Client: Which surface does this minibinder cover on the archaeal divalent-cation tolerance protein CutA?

The target sequence is MISVYVTFPSQKAAQALARKVVAERLLACANLFPITSIYRWKSKLVEAKEWAMIGKCDKGKLRQVEKRILELHPYKVPCIVWHEEKATPKYAAWVRETGRR

The starting binder is GEEELARELIELGEDVTRIPGGGASPDEEERADRFYEAMEELIAAGRPALARRVLERVRAADPDANVLRIFEEELEKVERQLQ

Folding the sequences together gives this model.
Amino acid sequence: MISVYVTFPSQKAAQALARKVVAERLLACANLFPITSIYRWKSKLVEAKEWAMIGKCDKGKLRQVEKRILELHPYKVPCIVWHEEKATPKYAAWVRETGRR
Amino acid sequence: GEEELARELIELGEDVTRIPGGGASPDEEERADRFYEAMEELIAAGRPALARRVLERVRAADPDANVLRIFEEELEKVERQLQ
Repeated sequence: MISVYVTFPSQKAAQALARKVVAERLLACANLFPITSIYRWKSKLVEAKEWAMIGKCDKGKLRQVEKRILELHPYKVPCIVWHEEKATPKYAAWVRETGRR
Repeated sequence: GEEELARELIELGEDVTRIPGGGASPDEEERADRFYEAMEELIAAGRPALARRVLERVRAADPDANVLRIFEEELEKVERQLQ
């Protein structure tokens, strides 16, 4: 099972993309939450507000998920990262089955 | 009126395309939310010609604007239903 982490400039941007990729059965679900991002930019420490999405997908969907998020994301170079996760068998099966419908 | 709304939305859309990756200022976040909400409302409320005008003007300013794809696809669905 894959957990995908994506950041967005605003809540509405995150909601719009999440609704679409879940409706398209690429992500089984998406969790959205506000974050504070801290990073260096042009020799300054910057603090910014963003929204994060954690989405779950089957490993076989990962390439499609990455491609689709890149197509729809408002940033030109978005933060899109993922890792493999262990999950309870029934939850992993549900994630897998969502992609087949 | 409608012309003033169109100018405001075009400006907001252009601003969204300029937000760098890695975060937005509070003002950039608010402006992005205003744009997303307004575009969704135009498409849902049956104002597709206005939404199309805004998309075309923002695309002319930034041809690579990915922010427009999500609205382009929703607008195409609505426009197809009207044919």

Consultant: It lies across two neighboring target helices, the loops beside them and nearby strands. The binder meets them with its second and fourth helices and its loops. All structures and binding outcomes here come from computation, and none from measurement.

Client: The first trial is Pro20→Phe/Ala24→Ile, in a binder loop. Pro20 grazes target Tyr75, while Ala24 rests on target Pro9 and shares a backbone hydrogen bond with Lys49. What happens?

Consultant: The pair is predicted to impair binding severely, and no reliable pose emerges. The loop may lack room for larger side chains, though either change could be responsible.

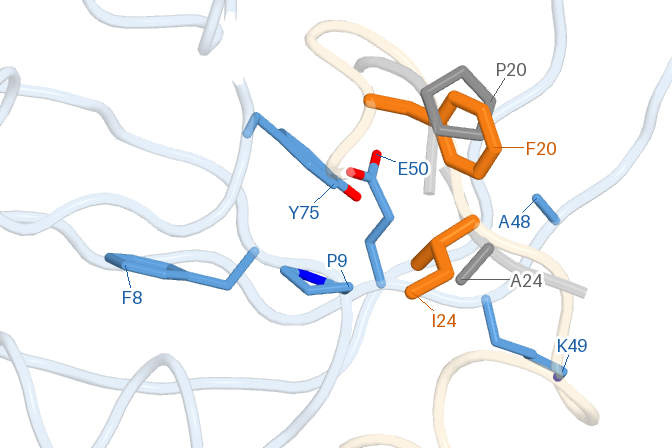
Pro20→Phe/Ala24→Ile overlaid on the earlier pose, with old side chains gray, new ones orange, and target residues including Pro9, Lys49 and Tyr75 blue. Each close-up shows one of several predicted models, with close polar atoms joined by dashes; the discussion ignores those that don't recur across predictions.

Client: What about Tyr36→Phe/Ala65→Gly? Tyr36, on the second helix, lies against target Lys12, Ala13 and Ala16. Ala65 has no stable contact.

Consultant: By the model, this is far less likely to bind, again without a trustworthy pose. Losing the hydroxyl or loosening a loop with glycine could each matter.

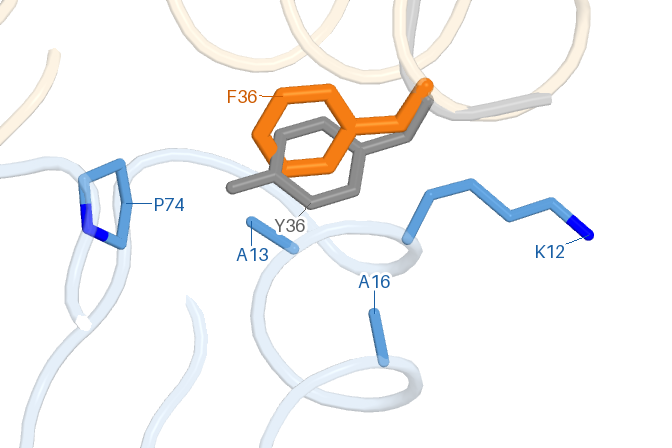
Tyr36→Phe overlaid on the earlier pose, near target Lys12, Ala13, Ala16 and Pro74.

Client: And Pro20→Ile alone, where proline just brushes target Tyr75?

Consultant: It is predicted to weaken binding greatly and leaves the pose uncertain. So slight a contact explains little, but proline may help shape the starting loop.

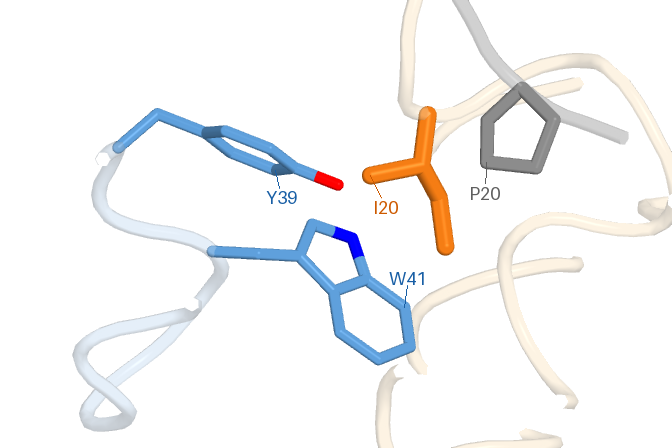
Pro20→Ile with target Tyr39 and Trp41.

Client: Next is Ile19→Leu/Ala32→Thr. Ile19, in that loop, nestles against target Pro9 and Tyr75, and Ala32 hardly reaches Ser10.

Consultant: This is predicted to improve binding and becomes the best design so far. Leu19 keeps both ring contacts and Thr32 now presses on Ser10, although binder Asp33 loses its hydrogen bond to the target's Gln11 backbone. A snugger fit is plausible, from either change or both.

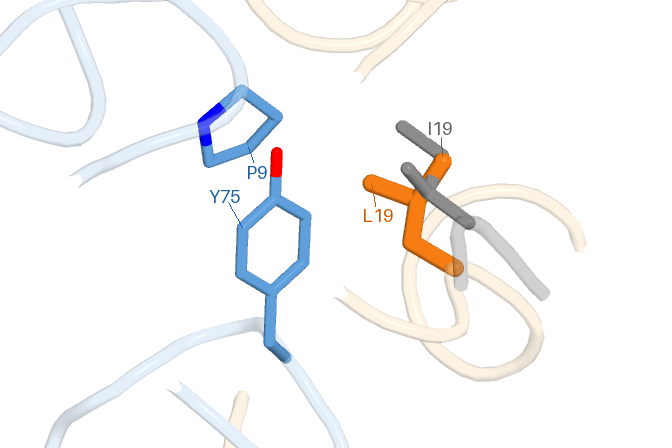
Ile19→Leu with target Pro9 and Tyr75.

Client: How does Val67→Phe fare? The valine, on the fourth helix, sits against target Pro74.

Consultant: It is predicted to strengthen binding greatly, so it is carried forward. Phe67 still meets Pro74, and a broad aromatic face probably covers the proline ring better. Binder Asp64 gains a backbone hydrogen bond to target Lys76 and binder Asn66 settles against Glu71, while binder Ile70 leaves Lys20.

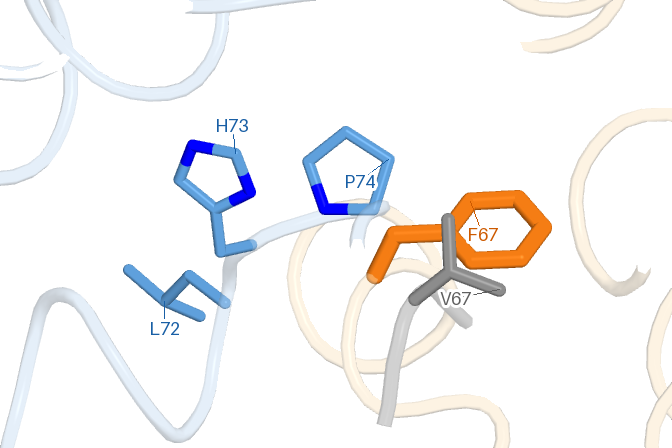
Val67→Phe with target Leu72, His73 and Pro74.

Client: Consider Leu19→Arg/Glu29→Asn. Leu19 covers target Pro9 and Tyr75, and Glu29, on the second helix, leans on Ser10.

Consultant: The model makes this much less likely to bind than the best design so far. Asn29 hydrogen-bonds to the target backbone at Pro9 and Lys49, but Arg19 abandons both rings and only skims Lys76. Binder Gly23 and Ala24 also lose their holds on Tyr75 and Pro9. I suspect the lost nonpolar packing, though the changes are not separated.

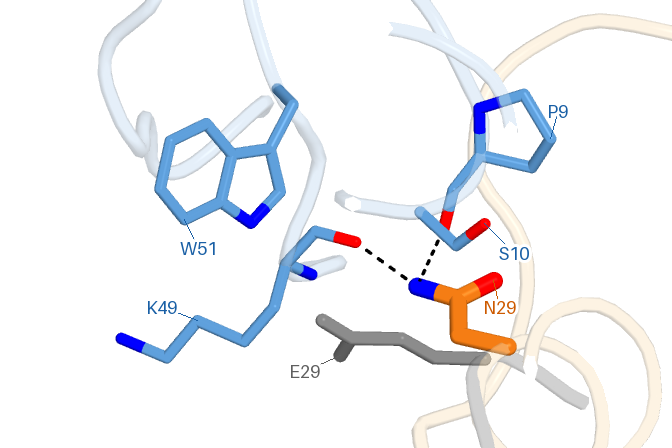
Glu29→Asn with target Pro9, Ser10, Lys49 and Trp51.

Client: What of Glu40→Gly/Asn66→Asp? Glu40 grazes target Ala16 and Arg19. Asn66 hydrogen-bonds to the backbone of target Leu70 and touches Glu71.

Consultant: They are predicted to impair binding sharply. Gly40 has no stable contact, and Asp66 keeps only faint ones. Aspartate cannot donate a hydrogen bond to a backbone carbonyl as asparagine can, and it brings negative charge near Glu71. Glycine may also destabilize the second helix.

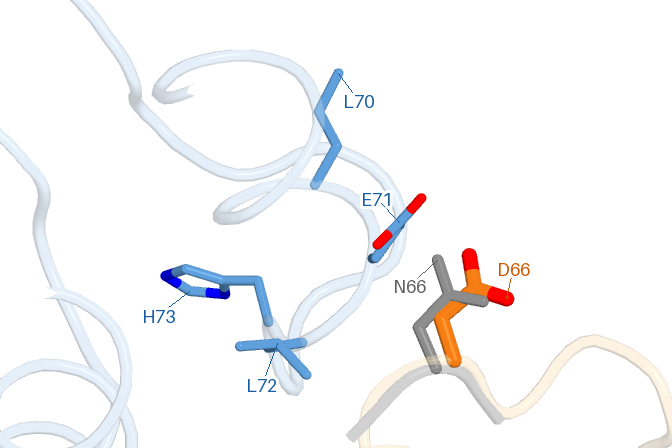
Asn66→Asp with target Leu70, Glu71, Leu72 and His73.

Client: Then Leu19→Phe/Phe67→Pro, where the leucine contacts target Pro9 and Tyr75 and the phenylalanine contacts Pro74?

Consultant: This variant is less likely to bind, by the model. Pro67 loses Pro74. Phe19 moves to target Trp41 and Val77, and binder Gly23 loses its backbone hydrogen bonds to Glu50 and Tyr75. The rearranged contacts apparently fail to replace the old ones.

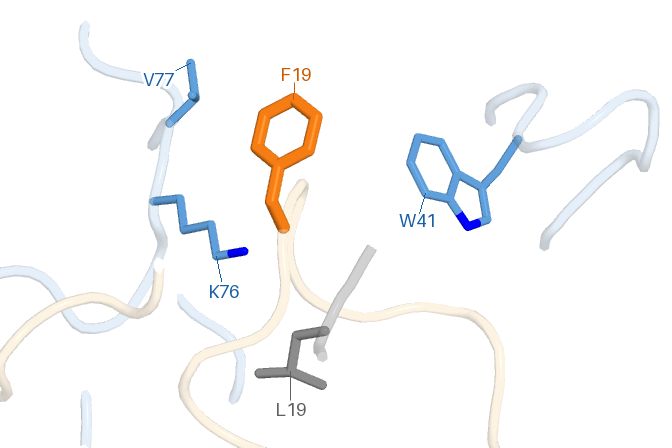
Leu19→Phe with target Trp41, Lys76 and Val77, the old binder overlaid on the new pose.

Client: Take Ala65→Val/Glu74→Pro. Ala65 now brushes target Lys76, and Glu74 forms a salt bridge with target Lys20.

Consultant: The pair is predicted to weaken binding. Neither new residue holds a contact, and binder Asp64 and Asn66 lose their hydrogen bonds to the target. Besides removing the salt bridge, proline may distort the fourth helix.

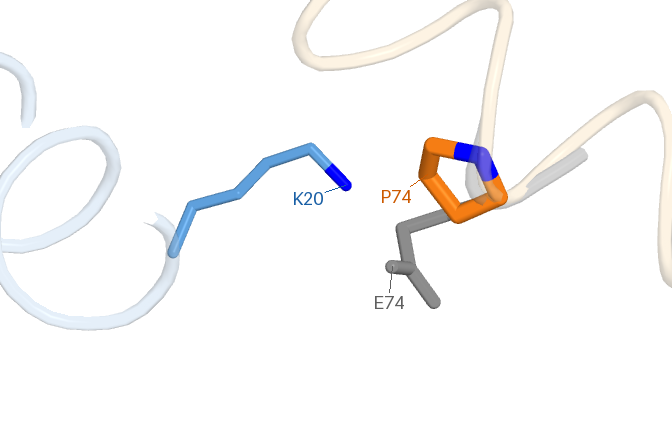
Glu74→Pro with target Lys20.

Client: What follows from Glu29→Val/Asn66→Thr? Glu29 rests on target Ser10, and Asn66 engages Leu70 and Glu71.

Consultant: This is predicted to impair binding heavily. Val29 touches both Pro9 and Ser10, but Thr66 makes no hydrogen bond to Leu70. Threonine may be too short, although valine could share the blame.

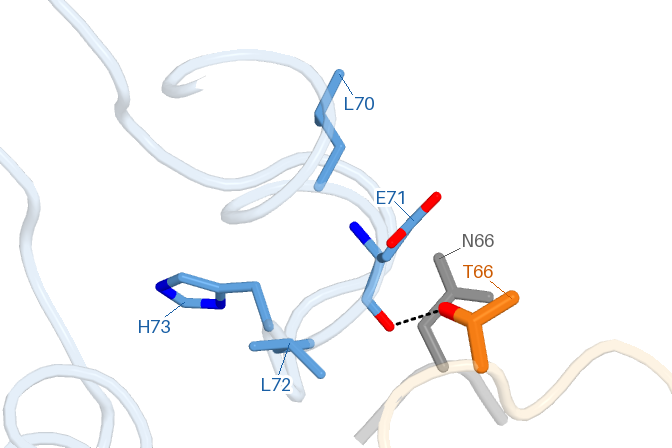
Asn66→Thr with target Leu70, Glu71, Leu72 and His73.

Client: And Glu29→Arg alone, replacing the glutamate against target Ser10?

Consultant: It is predicted to weaken binding. Arg29 keeps Ser10 and reaches target Lys49, where two positive charges in proximity may be unfavorable.

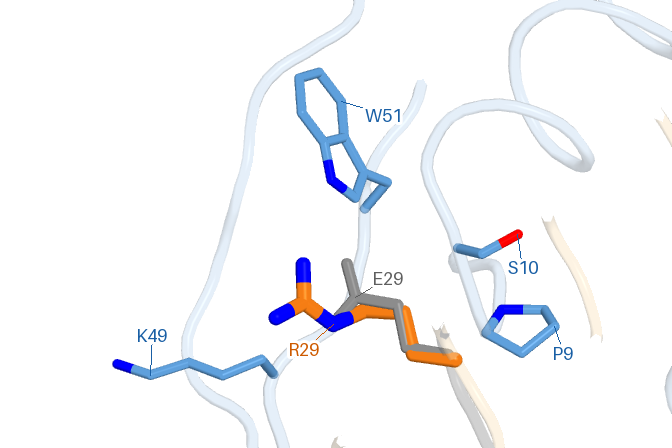
Glu29→Arg with target Pro9, Ser10, Lys49 and Trp51.

Client: How about Pro20→Ile/Glu29→Thr? Pro20 now has no lasting contact, and Glu29 still lies on target Ser10.

Consultant: Together they are predicted to improve binding, giving a new best design so far. Thr29 keeps Ser10 and hydrogen-bonds to the Pro9 backbone. Ile20 lies against target Lys76 and forms backbone hydrogen bonds with Lys76 and Val77. Binder Leu19 also bonds to the Lys76 backbone, while Asp64 lets go of that residue.

Unlike proline, isoleucine has a backbone NH to donate, which may aid this pairing. Yet the same change was predicted to impair binding of the starting design, so its value seems to depend on Thr29 or the changes already kept.

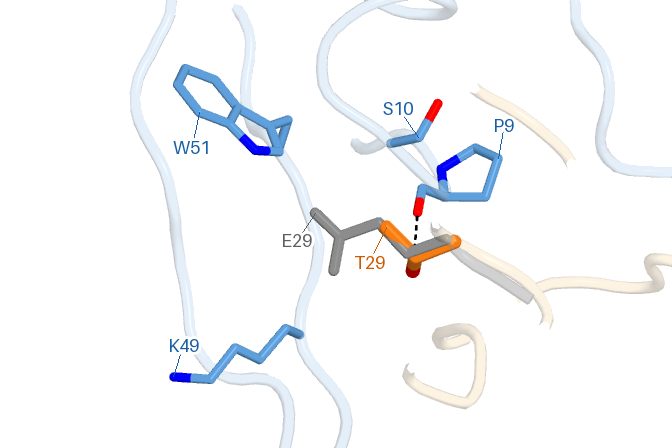
Glu29→Thr with target Pro9, Ser10, Lys49 and Trp51.

Client: Next is Asp33→Ser/Asn66→Asp. Asp33 hydrogen-bonds to target Ser10 and the Lys12 backbone, and lies against Lys12. Asn66 still holds Leu70 and Glu71.

Consultant: By the model, that is far less likely to bind. Both replacements make only glancing contacts. Serine lacks aspartate's reach and charge, and Asp66 again misses the Leu70 bond, so both may contribute.

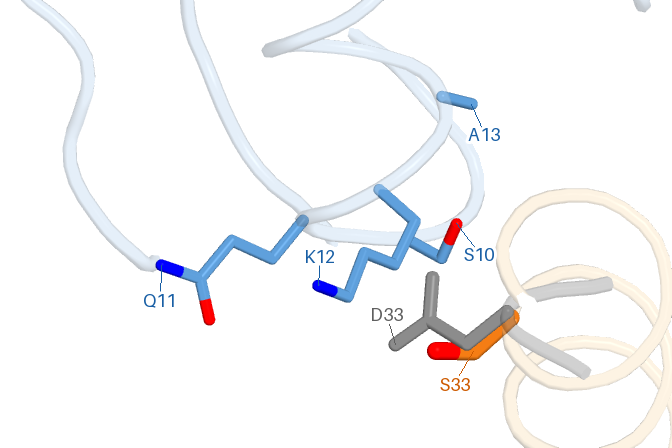
Asp33→Ser with target Ser10, Gln11, Lys12 and Ala13.

Client: What does Leu19→Lys do? Leu19 covers target Pro9 and Tyr75 and pairs with the Lys76 backbone.

Consultant: It is predicted to weaken binding greatly. The backbone bond survives, but both ring contacts vanish. This single change suggests that nonpolar packing here matters, consistent with the earlier arginine variant.

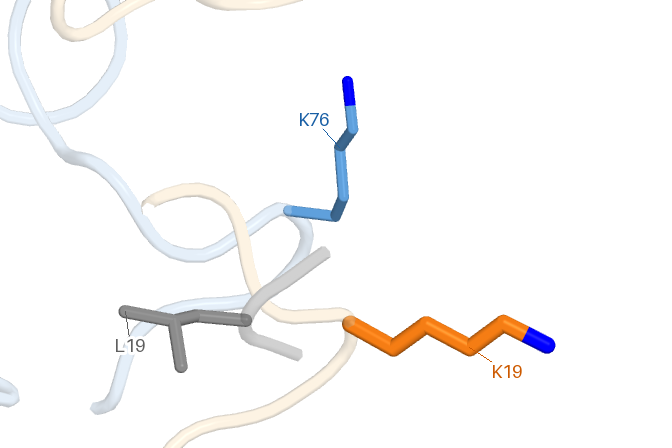
Leu19→Lys with target Lys76, the old binder overlaid on the new pose.

Client: And Gly23→Gln/Glu73→His? Gly23's backbone hydrogen-bonds to target Glu50 and Tyr75. Glu73 lies against target Lys20 and forms salt bridges with it and Arg68, though it is also near Glu24.

Consultant: These are predicted to impair binding severely. Gln23 switches to hydrogen bonds and packing with target Tyr39 and Trp41. His73 merely grazes Lys20, and binder Asn66 loses its Leu70 bond. The shifted loop and the missing salt bridges are both plausible causes.

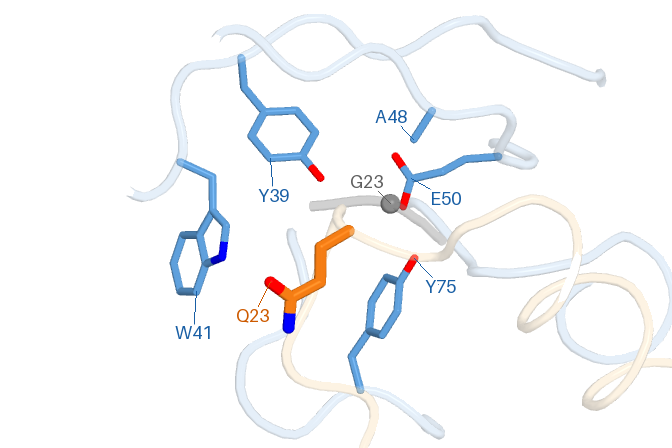
Gly23→Gln with target Tyr39, Trp41, Glu50 and Tyr75.

Client: What about Phe67→Lys, at the ring resting on target Pro74?

Consultant: The model finds it much less likely to bind. Lys67 makes no stable contact, and binder Arg69 slips off target Leu72. A flexible, charged side chain is probably a poor cover for proline.

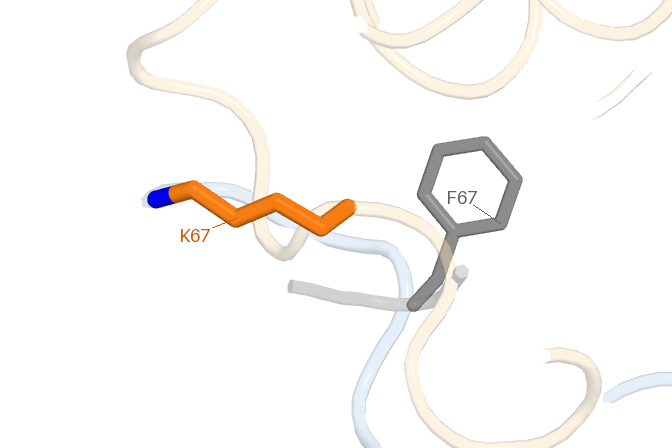
Phe67→Lys, with the old binder overlaid on the new pose and no target residue near enough to draw.

Client: And Ala24→Val, where the alanine touches target Pro9?

Consultant: That is predicted to weaken binding sharply. Val24 leaves Pro9 and only brushes Ala48, while binder Leu19 loses Pro9, Tyr75 and its Lys76 bond. The branched side chain seems to dislodge the loop, which would also fit the earlier isoleucine variant.

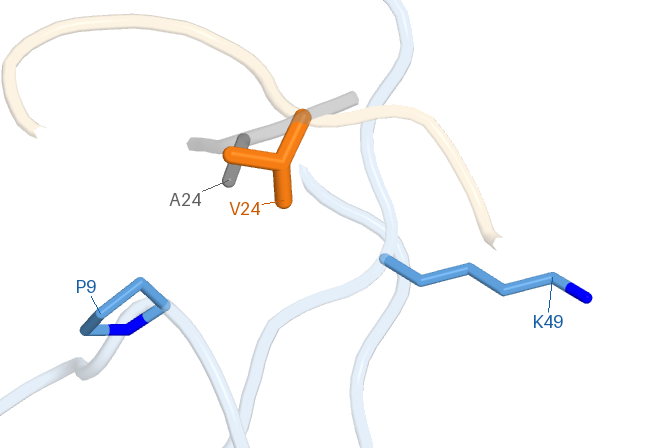
Ala24→Val with target Pro9 and Lys49.

Client: How does Glu37→Asp fare? The glutamate, on the second helix, scarcely reaches target Lys12.

Consultant: It is predicted to leave binding about the same and is not kept. Asp37 lies against Lys12 and forms a salt bridge with it, but binder Glu74 loses its bridge to target Lys20. The two may cancel.

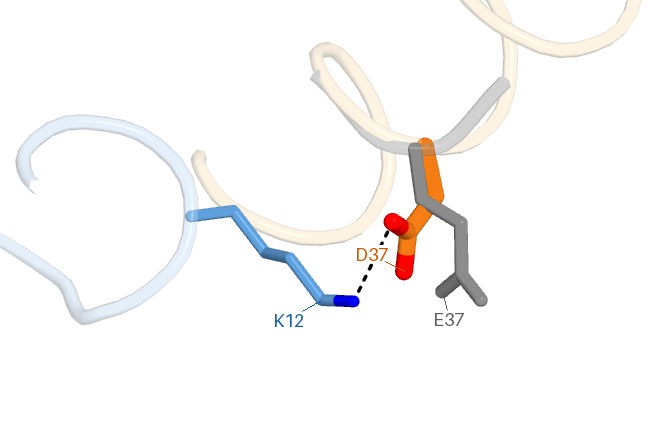
Glu37→Asp with target Lys12.

Client: Which design is best overall?

Consultant: The one carrying Ile19→Leu/Pro20→Ile/Glu29→Thr/Ala32→Thr/Val67→Phe. By the model it is far more likely to bind than the start, and its interface is confidently predicted.

Its sequence is GEEELARELIELGEDVTRLIGGGASPDETERTDRFYEAMEELIAAGRPALARRVLERVRAADPDANFLRIFEEELEKVERQLQ

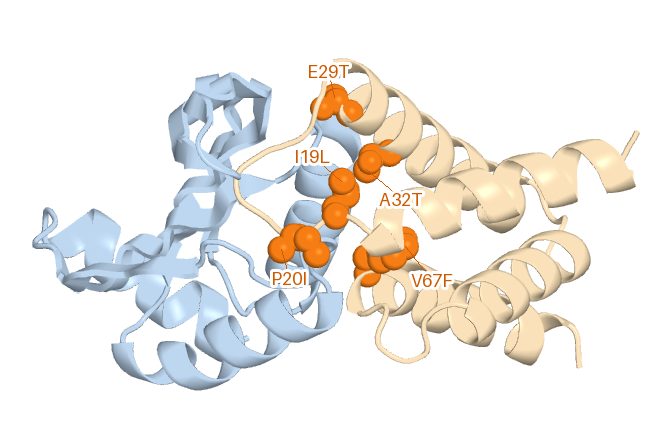
The whole final complex, with the target pale blue, the binder pale orange and side chains that differ from the start as orange spheres.

Client: So what does this target want from a binder?

Consultant: The predictions favor nonpolar cover for its exposed rings: binder Phe67 on target Pro74, and Leu19 on Pro9 and Tyr75. They favor a close-fitting loop, with small Ala24 against Pro9, Gly23 bonding to Glu50 and Tyr75, and, in this setting, Ile20 pairing with the Lys76 and Val77 backbone.

Around target Ser10 and Lys12, they favor short polar side chains, namely binder Thr29, Thr32 and Asp33. Binder Asn66 supplies a donor for the target's Leu70 backbone, and Tyr36 and Ile70 cover the helix around target Ala16. Binder Glu73 and Glu74 meet target Lys20, Glu73 also meets Arg68, and Asp62 meets Lys76. Support for these is less direct, since none was changed alone.

The predictions argue most clearly against lysine at binder positions 19 and 67, branched bulk at 24 and arginine at 29, and more tentatively against replacing Asn66 or putting proline in the fourth helix.